The target is a LexA repressor DNA-binding domain-containing protein from an uncultured Polaribacter species, or possibly one domain of it.

Target sequence, whose residues are written without a prefix: MKKFNLTKKQLKLFNFIKKYIDENNMAPSYEEMKVGTGVSSKCLIFVKINQLQERGWIEKLPGKSRSIIIKV

Starting antibody Fv, with heavy (H:) and light (L:) chains each numbered sequentially: VH: QVQLVQSGSELKKPGASVKVSCKASGYTSKYSFTNWVRQAPGQGLEWMGWIMVMFGEATYAQGFTGRFVFSLDTSVSTAYLQISSLKAEDTAVYYCARSRPRGYDSLYNFFIFEVWGQGTTVTVSS VL: DIQMTQSPSTLSASVGDRVTITCRASQSIDNSVAWYQQKPGKAPKLLIYKASSLQSGVPSRFSGSGSGTEFTLTISSLQPDDFATYYCQQYFDDEVTFGQGTKLEIK

This is the structural model for those sequences.
Amino acid sequence: MKKFNLTKKQLKLFNFIKKYIDENNMAPSYEEMKVGTGVSSKCLIFVKINQLQERGWIEKLPGKSRSIIIKV
Amino acid sequence: QVQLVQSGSELKKPGASVKVSCKASGYTSKYSFTNWVRQAPGQGLEWMGWIMVMFGEATYAQGFTGRFVFSLDTSVSTAYLQISSLKAEDTAVYYCARSRPRGYDSLYNFFIFEVWGQGTTVTVSS
Amino acid sequence: DIQMTQSPSTLSASVGDRVTITCRASQSIDNSVAWYQQKPGKAPKLLIYKASSLQSGVPSRFSGSGSGTEFTLTISSLQPDDFATYYCQQYFDDEVTFGQGTKLEIK
């Protein structure tokens, strides 16, 4: 499983997701990720989530709420 | 297979407006992004931004946040670029472009442009 | 933000030559590079993505390499159909930047 480097913005989102899962035992919603990271739109969250998955840091089911899993 | 067909060339005077259409045919997805790319005469390619079907939201590259508006009409699978208050420097070929979906499509990158419209030439002259 | 600098700006070559076009990023972008071919009056055509992955339907004489900040597009044996302008593109984050282009001309 190959991981690629994250940008500062991608790392911020990844750390939010990791913390959220640790604290809540469930993945955050798109709206929670938007609010929690201060990103201006869910569209930009969607883009960054796909980048995190492409770079090997998460998996998700497309269109399915709270489906993000951290990849080790 | 996805094809993008753009509206025809336009000749405009400074101060007018233009609306370029980009109709998608074939397989489409609500996860699709339509990107707009400008190429002034004799110049290179310049990314203008994108609009996403799912949220109906647009993002504009720096320098395109004023007179340029992206929009969608999902009932006819068409994206639009509107340019208001046309200036001579808006003379260019305008392309729409997007990636091709694969499975849940967005798995590699929305900014790899696999499919391009044929381009629409907008000429602004007095 | 991320600048892409292509070299050379113009390249003259003969059919059968091996040619190499270089693109340099202003910061490390891993393998987030694509290459496009554009002929006069036509839309660009995708050749390479992820620095080295060949797009379906592109002849195998085209290849890409590089990671980090330096990337190359190579045509192993130039054909008449390959005389065109070539662009590199970065897509590392949520914005796109193209190189300024390299015009490949017949010698």
């Amino acid at each position: 499983m190959k991981k690629f480097n994250l940008t500062k913005k991608q790392l911020k989102l990844f750390n939010f997701i990791k913390k959220y899962i640790d604290e809540n035992n469930m993945a955050p919603s798109y709206e929670e990720m938007k609010v929690g990271t201060g990103v201006s739109s869910k569209c930009l969250i969607f883009v960054k989530i796909n980048q995190l998955q492409e770079r090997g840091w998460i998996e998700k089911l497309p269109g399915k709420s709270r489906s993000i899993i951290i990849k080790v | 297979q996805v094809q993008l067909v753009q509206s025809g060339s336009e000749l405009k005077k400074p101060g007018a407006s233009v609306k370029v259409s980009c109709k998608a045919s074939g397989y489409t997805s609500k996860y699709s992004f339509t990107n707009w790319v400008r190429q002034a005469p004799g110049q290179g390619l310049e990314w203008m931004g994108w609009i996403m079907v799912m949220f109906g939201e647009a993002t504009y590259a720096q320098g395109f946040t004023g007179r340029f508006v992206f929009s969608l009409d999902t009932s006819v699978s068409t994206a639009y670029l509107q340019i208001s208050s046309l200036k001579a420097e808006d003379t260019a070929v305008y392309y729409c472009a997007r990636s091709r979906p694969r499975g849940y499509d967005s798995l590699y990158n929305f900014f790899i442009f696999e499919v391009w419209g044929q381009g629409t030439t907008v000429t602004v002259s007095s | 933000d991320i600048q892409m600098t292509q070299s050379p700006s113009t390249l003259s070559a003969s059919v059968g030559d091996r040619v190499t076009i270089t693109c340099r990023a202003s910061q490390s972008i891993d393998n987030s590079v694509a290459w496009y071919q554009q002929k006069p009056g036509k839309a660009p055509k995708l050749l390479i993505y992820k620095a080295s992955s060949l797009q379906s339907g592109v002849p195998s004489r085209f290849s890409g390499s590089g990671s980090g900040t330096e990337f190359t597009l190579t045509i192993s044996s130039l054909q008449p159909d390959d005389f065109a302008t070539y662009y590199c593109q970065q897509y590392f984050d949520d914005e796109v930047t193209f190189g300024q282009g390299t015009k490949l001309e017949i010698k």

All structures and outcomes described here came from computation, and none was measured in an experiment.

The first variant combined H:S106L in CDR-H3, L:S32Y in CDR-L1 and L:D93H in CDR-L3. H:S106 had no stable contact with the target, and L:S32 only grazed R55. L:D93 lay against T7, formed a salt bridge with K48 and hydrogen-bonded to Q51 through its backbone.

Together, the mutations were expected to make little difference, so the starting design remained the current lead. L:Y32 rested on E54 and R55 and hydrogen-bonded to E54, L:K50 gained a salt bridge to E54, and H:L106 brushed Q53. L:H93 kept the T7 and Q51 contacts but gave up the salt bridge. The gains may have offset that loss, or the lost bridge may have mattered little.

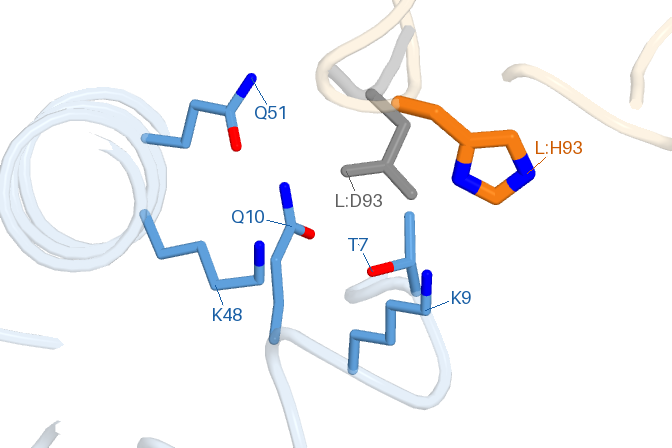
L:D93H near target residues T7, K48 and Q51, with the old side chain in gray, the new one in orange and the target's residues in blue. These views use one predicted model apiece and draw its polar contacts as dashes; the text counts only contacts that most of the models share.

Next came H:S106D and L:D30N. The serine sat clear of the target, while L:D30, in CDR-L1, hydrogen-bonded to the backbone of N5. The pair was expected neither to help nor to hurt. H:D106 found no partner, and L:N30 kept the hydrogen bond while settling against F4 and N5. An amide can hydrogen-bond much as a carboxylate does, which probably made this an easy exchange.

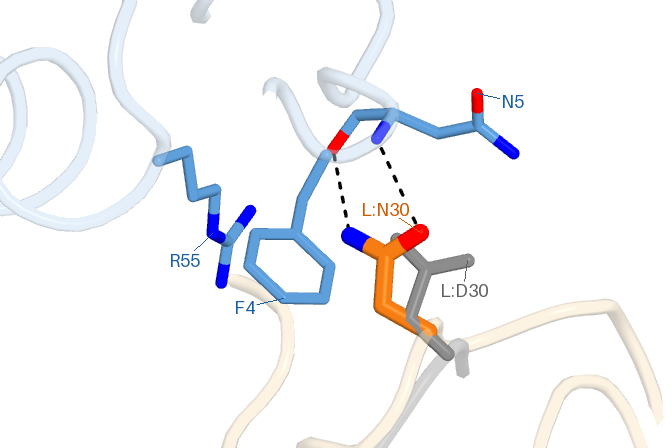
L:D30N beside target residues F4, N5 and R55.

H:F33L, H:P101L and H:F110P were tried together. H:F33 in CDR-H1 covered C43, F46 and V47 on a target helix, and H:F110 in CDR-H3 lay against F46, V47 and N50. H:P101 made no lasting contact.

The expected effect was roughly neutral. H:L33 only skimmed V47, H:P110 still packed against it and H:L101 stayed off the target, while H:D105 picked up P62. Neither aromatic ring seemed essential here, perhaps because the replacements were nonpolar and neighbors such as H:W50 and H:F55 still covered the helix.

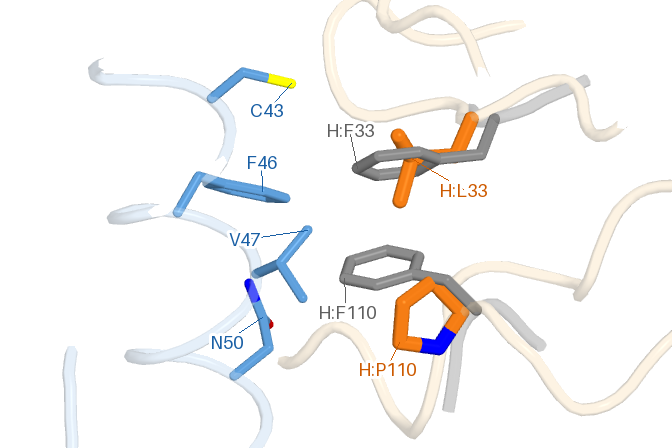
H:F33L and H:F110P with target residues C43, F46, V47 and N50.

The following variant carried H:L107F, H:Y108G and L:S32G. All the original residues made only glancing contacts: H:L107 with N50 and E54, H:Y108 with E54, and L:S32 with R55. No real change in binding was expected, and the lead stayed as it was. H:F107 reached Q53 and K60, H:D105 met P62, and neither glycine held a contact. Trading one set of peripheral contacts for another apparently counted for little.

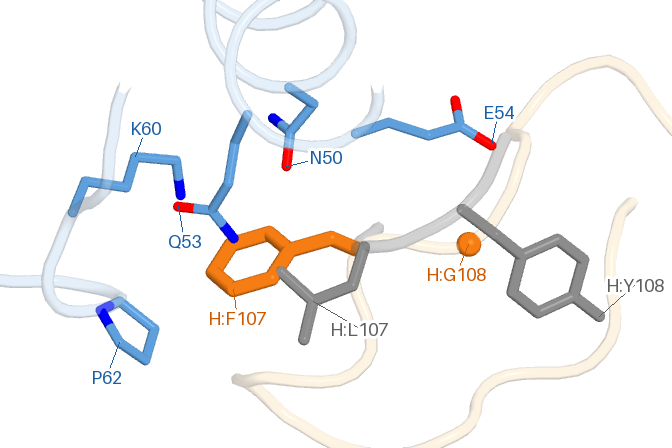
H:L107F and H:Y108G among target residues N50, Q53, E54, K60 and P62.

H:F110S was then paired with L:D93P. This replaced the ring lying on F46, V47 and N50, along with the aspartate that engaged T7, K48 and Q51. The combination was expected to hurt. The complex could not be modelled with confidence, so any explanation is tentative. Serine put a small polar group at a largely nonpolar patch, and proline may have distorted the CDR-L3 backbone. Either could have been responsible.

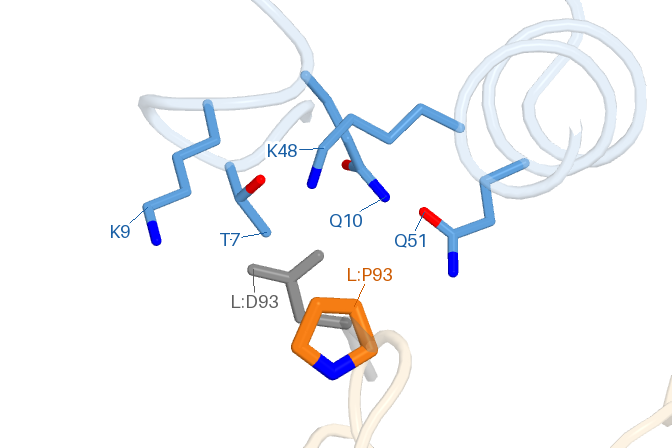
L:D93P with target residues T7, K9, Q10, K48 and Q51.

Another pairing, H:F33S with L:D94S, changed the phenylalanine over C43, F46 and V47 and a CDR-L3 aspartate that formed a salt bridge with K48. These mutations were expected to hurt binding, and no reliable binding geometry emerged. Serine offers neither the nonpolar bulk of leucine, which had been tolerated at H:33, nor a charge to match K48. The two possible costs could not be separated.

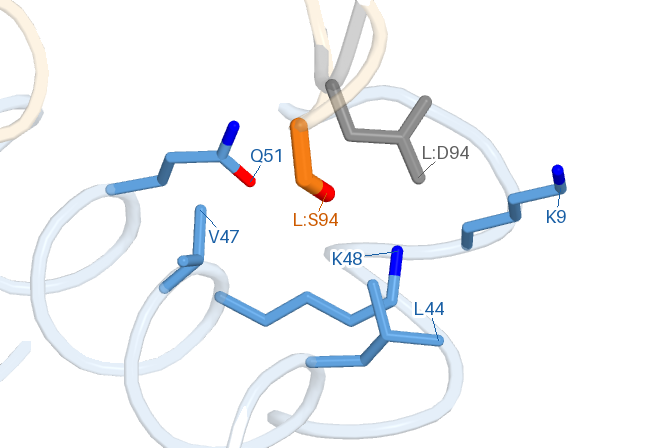
L:D94S near target residues L44, V47, K48 and Q51.

H:Y104N and H:Y108E replaced two CDR-H3 tyrosines, the first resting on P62 and the second just reaching E54. Binding was expected to stay much the same. H:N104 lost touch with the target, and H:E108 placed a negative charge near the negative E54. That neither change registered suggested the tyrosines contributed little, and that solvent might soften repulsion at this edge.

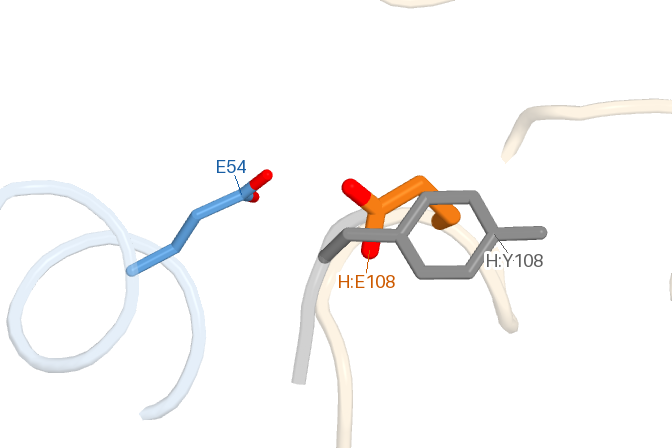
H:Y108E next to target residue E54.

Still working from the starting design, the next variant combined H:D105T, H:Y108G and L:D94E. H:D105 had no regular partner, H:Y108 grazed E54, and L:D94 held its salt bridge with K48. This set was expected to help a great deal, and it became the current lead.

L:E94 kept the salt bridge, added a hydrogen bond to Q10 and packed against V47 and K48. H:G108 made a backbone hydrogen bond to N50, and H:T105 lightly touched Q53. Elsewhere, H:L107 settled onto F46 and L:D30 engaged N5 more closely, although L:D93 lost its T7 and Q51 contacts.

Glutamate's extra methylene plausibly gave the same charge a better reach, and glycine may have let CDR-H3 approach the helix. H:Y108G had already appeared in a neutral variant, however, so any benefit from it seemed to depend on its surroundings. No single mutation could take the credit.

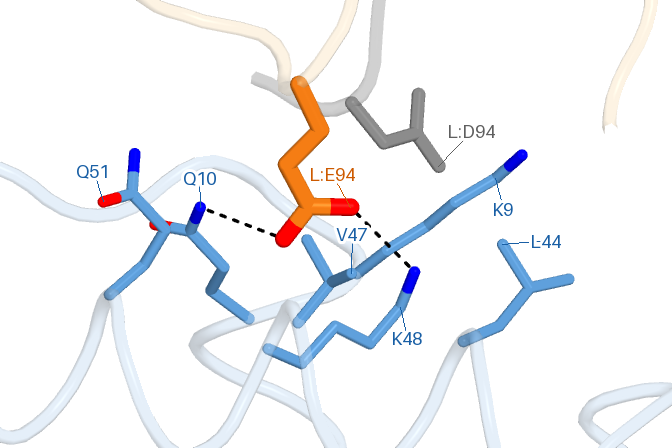
L:D94E with target residues Q10, V47, K48 and their neighbors.

On this lead, H:Y104V, H:T105I and L:E94Y were introduced. H:Y104 lay on P62, H:T105 brushed Q53, and L:E94 engaged Q10, V47 and K48. The variant was expected to hurt badly, and its placement on the target was too uncertain to read contacts from. Swapping the charged partner of K48 for a bulky neutral ring was a likely cause, though two adjacent beta-branched residues could also have reshaped CDR-H3.

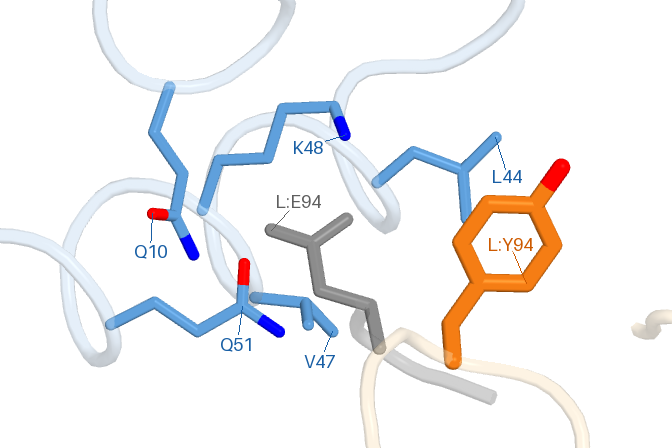
L:E94Y near target residues Q10, V47 and K48.

L:D30N was then combined with L:E94P. In the lead, L:D30 packed against F4 and N5 and hydrogen-bonded to both the backbone and side chain of N5, while L:E94 linked Q10 and K48 and lay on V47. The pair was expected to hurt severely.

L:P94 touched L44 and V47 but could not replace the glutamate's polar bonds, and L:N30 retained only a hydrogen bond to N5. The antibody shifted on the target. It picked up new contacts through H:L107 and L:D1, but lost those of H:F33 with C43, H:F55 with K42 and H:E57 with S41. Since L:D30N had been tolerated earlier, the proline was the stronger suspect, and the acid at L:94 looked like an anchor for the whole orientation.

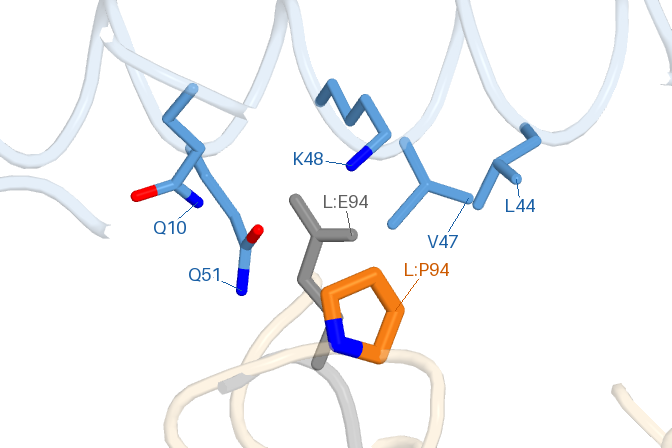
L:E94P with target residues Q10, L44, V47 and K48.

H:G103S and H:G108Y each gave a CDR-H3 glycine a side chain. H:G103 was not in steady contact with the target, whereas H:G108 hydrogen-bonded to N50 through its backbone. This was expected to hurt, and the lead was kept. The restored tyrosine merely grazed E54, the N50 bond disappeared, and H:S103 gained nothing. The result fitted the idea that glycine at H:108 let this loop sit close to the helix, although the serine may also have restricted its shape.

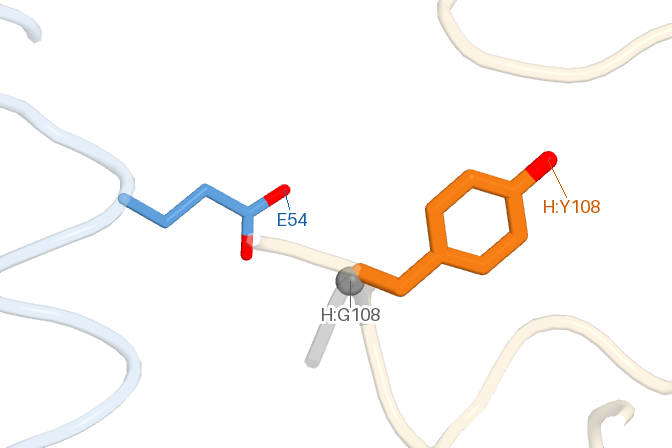
H:G108Y beside target residue E54.

The next mutations were H:N109L, H:F110N and, in CDR-L3, L:Y91L. H:N109 hydrogen-bonded to Q51, H:F110 packed against F46 and N50, and L:Y91 lightly touched Q51 and R55. In combination they were expected to hurt.

L:L91 behaved much like the tyrosine, but H:L109 only brushed E54, H:N110 lost contact, and the bond from H:G108 to N50 vanished. A nonpolar residue now occupied a polar site and a polar residue a nonpolar one, which may have unsettled the loop. As with serine earlier, a polar side chain at H:110 accompanied a decline, while proline had not.

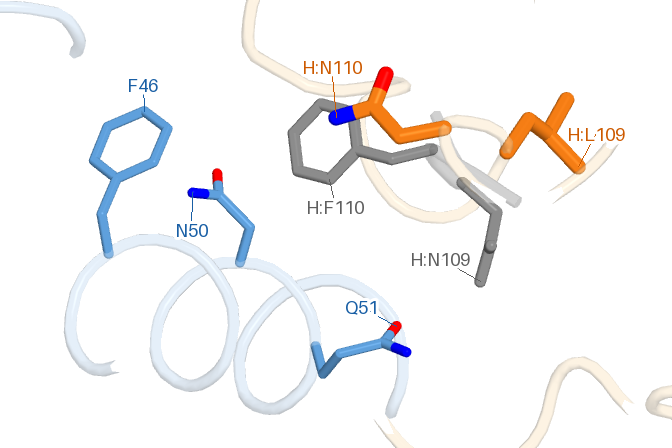
H:F110N and H:N109L with target residues F46, N50 and Q51.

H:F33L was tried again, now with H:N109D. In the lead, H:F33 packed against C43 and V47, and H:N109 made its hydrogen bond to Q51. The variant was expected to help, and it took over as the current lead.

The mutated residues' own contacts did not explain this: H:L33 only skimmed V47, and H:D109 sat near the like charge of E54. Around them, however, H:S106 and the backbone of H:G108 gained hydrogen bonds to E54, and H:F110 moved onto V47. The benefit may have been indirect, arising from a better-seated CDR-H3.

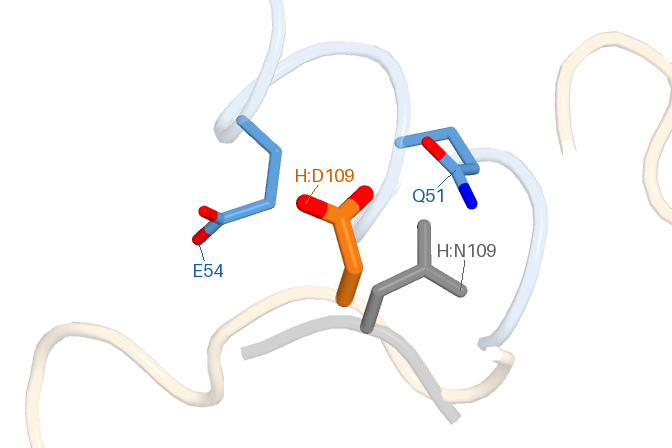
H:N109D near target residues Q51 and E54.

H:M52F in CDR-H2 was then added together with L:D30N. The methionine lay against C43 and F46, and the aspartate packed against F4 and N5 while hydrogen-bonding to the backbone and side chain of N5. These two were expected to help, and both were carried forward into a new lead.

H:F52 kept the methionine's contacts and extended to V47. L:N30 retained its packing and the backbone bond but lost the side-chain bond, and L:F92 gained contact with L6. The broad ring at H:52 plausibly covered the nonpolar helix face better, perhaps using room left by H:F33L. It was the likelier contributor given the earlier neutral result with L:D30N, but it was not tested alone.

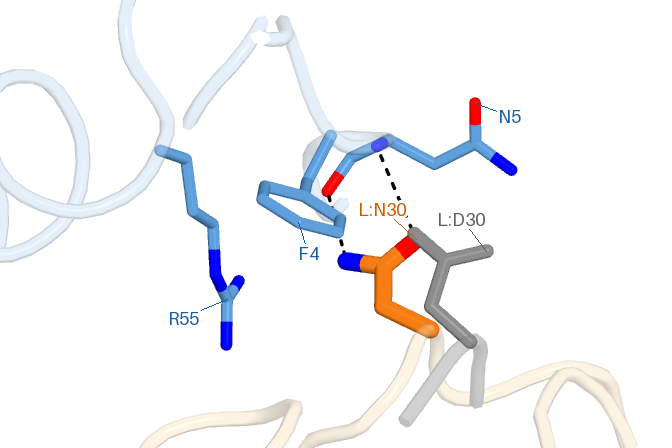
L:D30N with target residues F4, N5 and R55.

H:L33I and H:F111L both altered residues facing V47, which H:L33 grazed and H:F111, in CDR-H3, packed against. The pair was expected to hurt greatly. H:I33 still just reached V47, but H:L111 did not. H:F52 and H:F110 also came away from V47, and H:L107 from F46, with only a contact between H:Y104 and P62 gained in return. The ring of H:F111 may have supported the whole nonpolar cluster, though isoleucine's different branching could also have disturbed it.

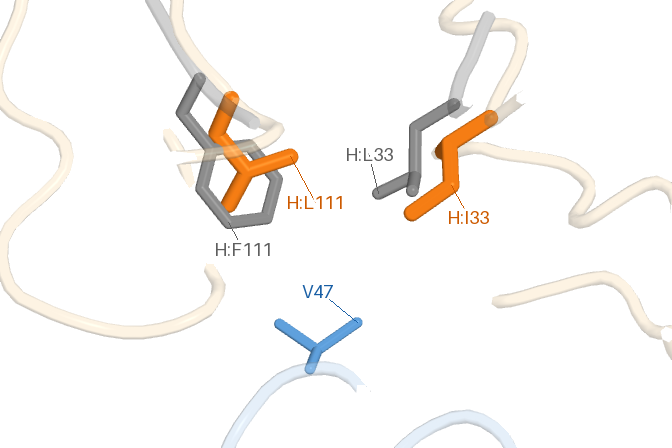
H:F111L and H:L33I around target residue V47.

The best design overall was therefore the lead carrying H:F33L, H:M52F, H:D105T, H:Y108G, H:N109D, L:D30N and L:D94E. It was predicted to bind far better than the starting antibody, with a confidently modelled interface.

Final sequence: VH: QVQLVQSGSELKKPGASVKVSCKASGYTSKYSLTNWVRQAPGQGLEWMGWIFVMFGEATYAQGFTGRFVFSLDTSVSTAYLQISSLKAEDTAVYYCARSRPRGYTSLGDFFIFEVWGQGTTVTVSS VL: DIQMTQSPSTLSASVGDRVTITCRASQSINNSVAWYQQKPGKAPKLLIYKASSLQSGVPSRFSGSGSGTEFTLTISSLQPDDFATYYCQQYFDEEVTFGQGTKLEIK

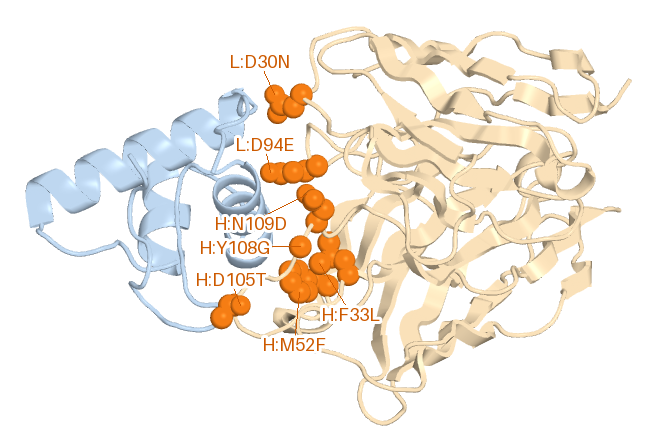
The final complex, with the target in pale blue, the binder in pale orange and the side chains that differ from the start as orange spheres.

For this target, the predictions favored a closely fitted nonpolar cluster over C43, L44, F46 and V47. Aromatic residues at H:31, H:50, H:52, H:55, H:110 and H:111 supplied most of it, joined by H:M54 and H:L107, with leucine sufficient at H:33. Beside that patch, they favored an acid at L:94, with glutamate reaching both K48 and Q10. In the later leads, glycine at H:108 let the backbone bond to N50 and eventually E54, and aspartate was accommodated at H:109. Around the rim, H:E57 hydrogen-bonded to S41, L:N30 met F4 and N5, and L:F92 lay across N5, L6, T7 and R55, though of these only L:30 was varied.

The predictions disfavored variants that removed the charge at L:94, put small polar residues at H:33 or H:110, placed proline at L:93 or L:94, restored bulk at H:108, or paired isoleucine at H:33 with leucine at H:111. Each warning came from mutations made in combination, and the one about L:94 recurred most often. Extra contacts toward Q53, K60 and P62 brought no clear predicted benefit, so the models pointed to covering the helix face and keeping an acid on K48 as the priorities.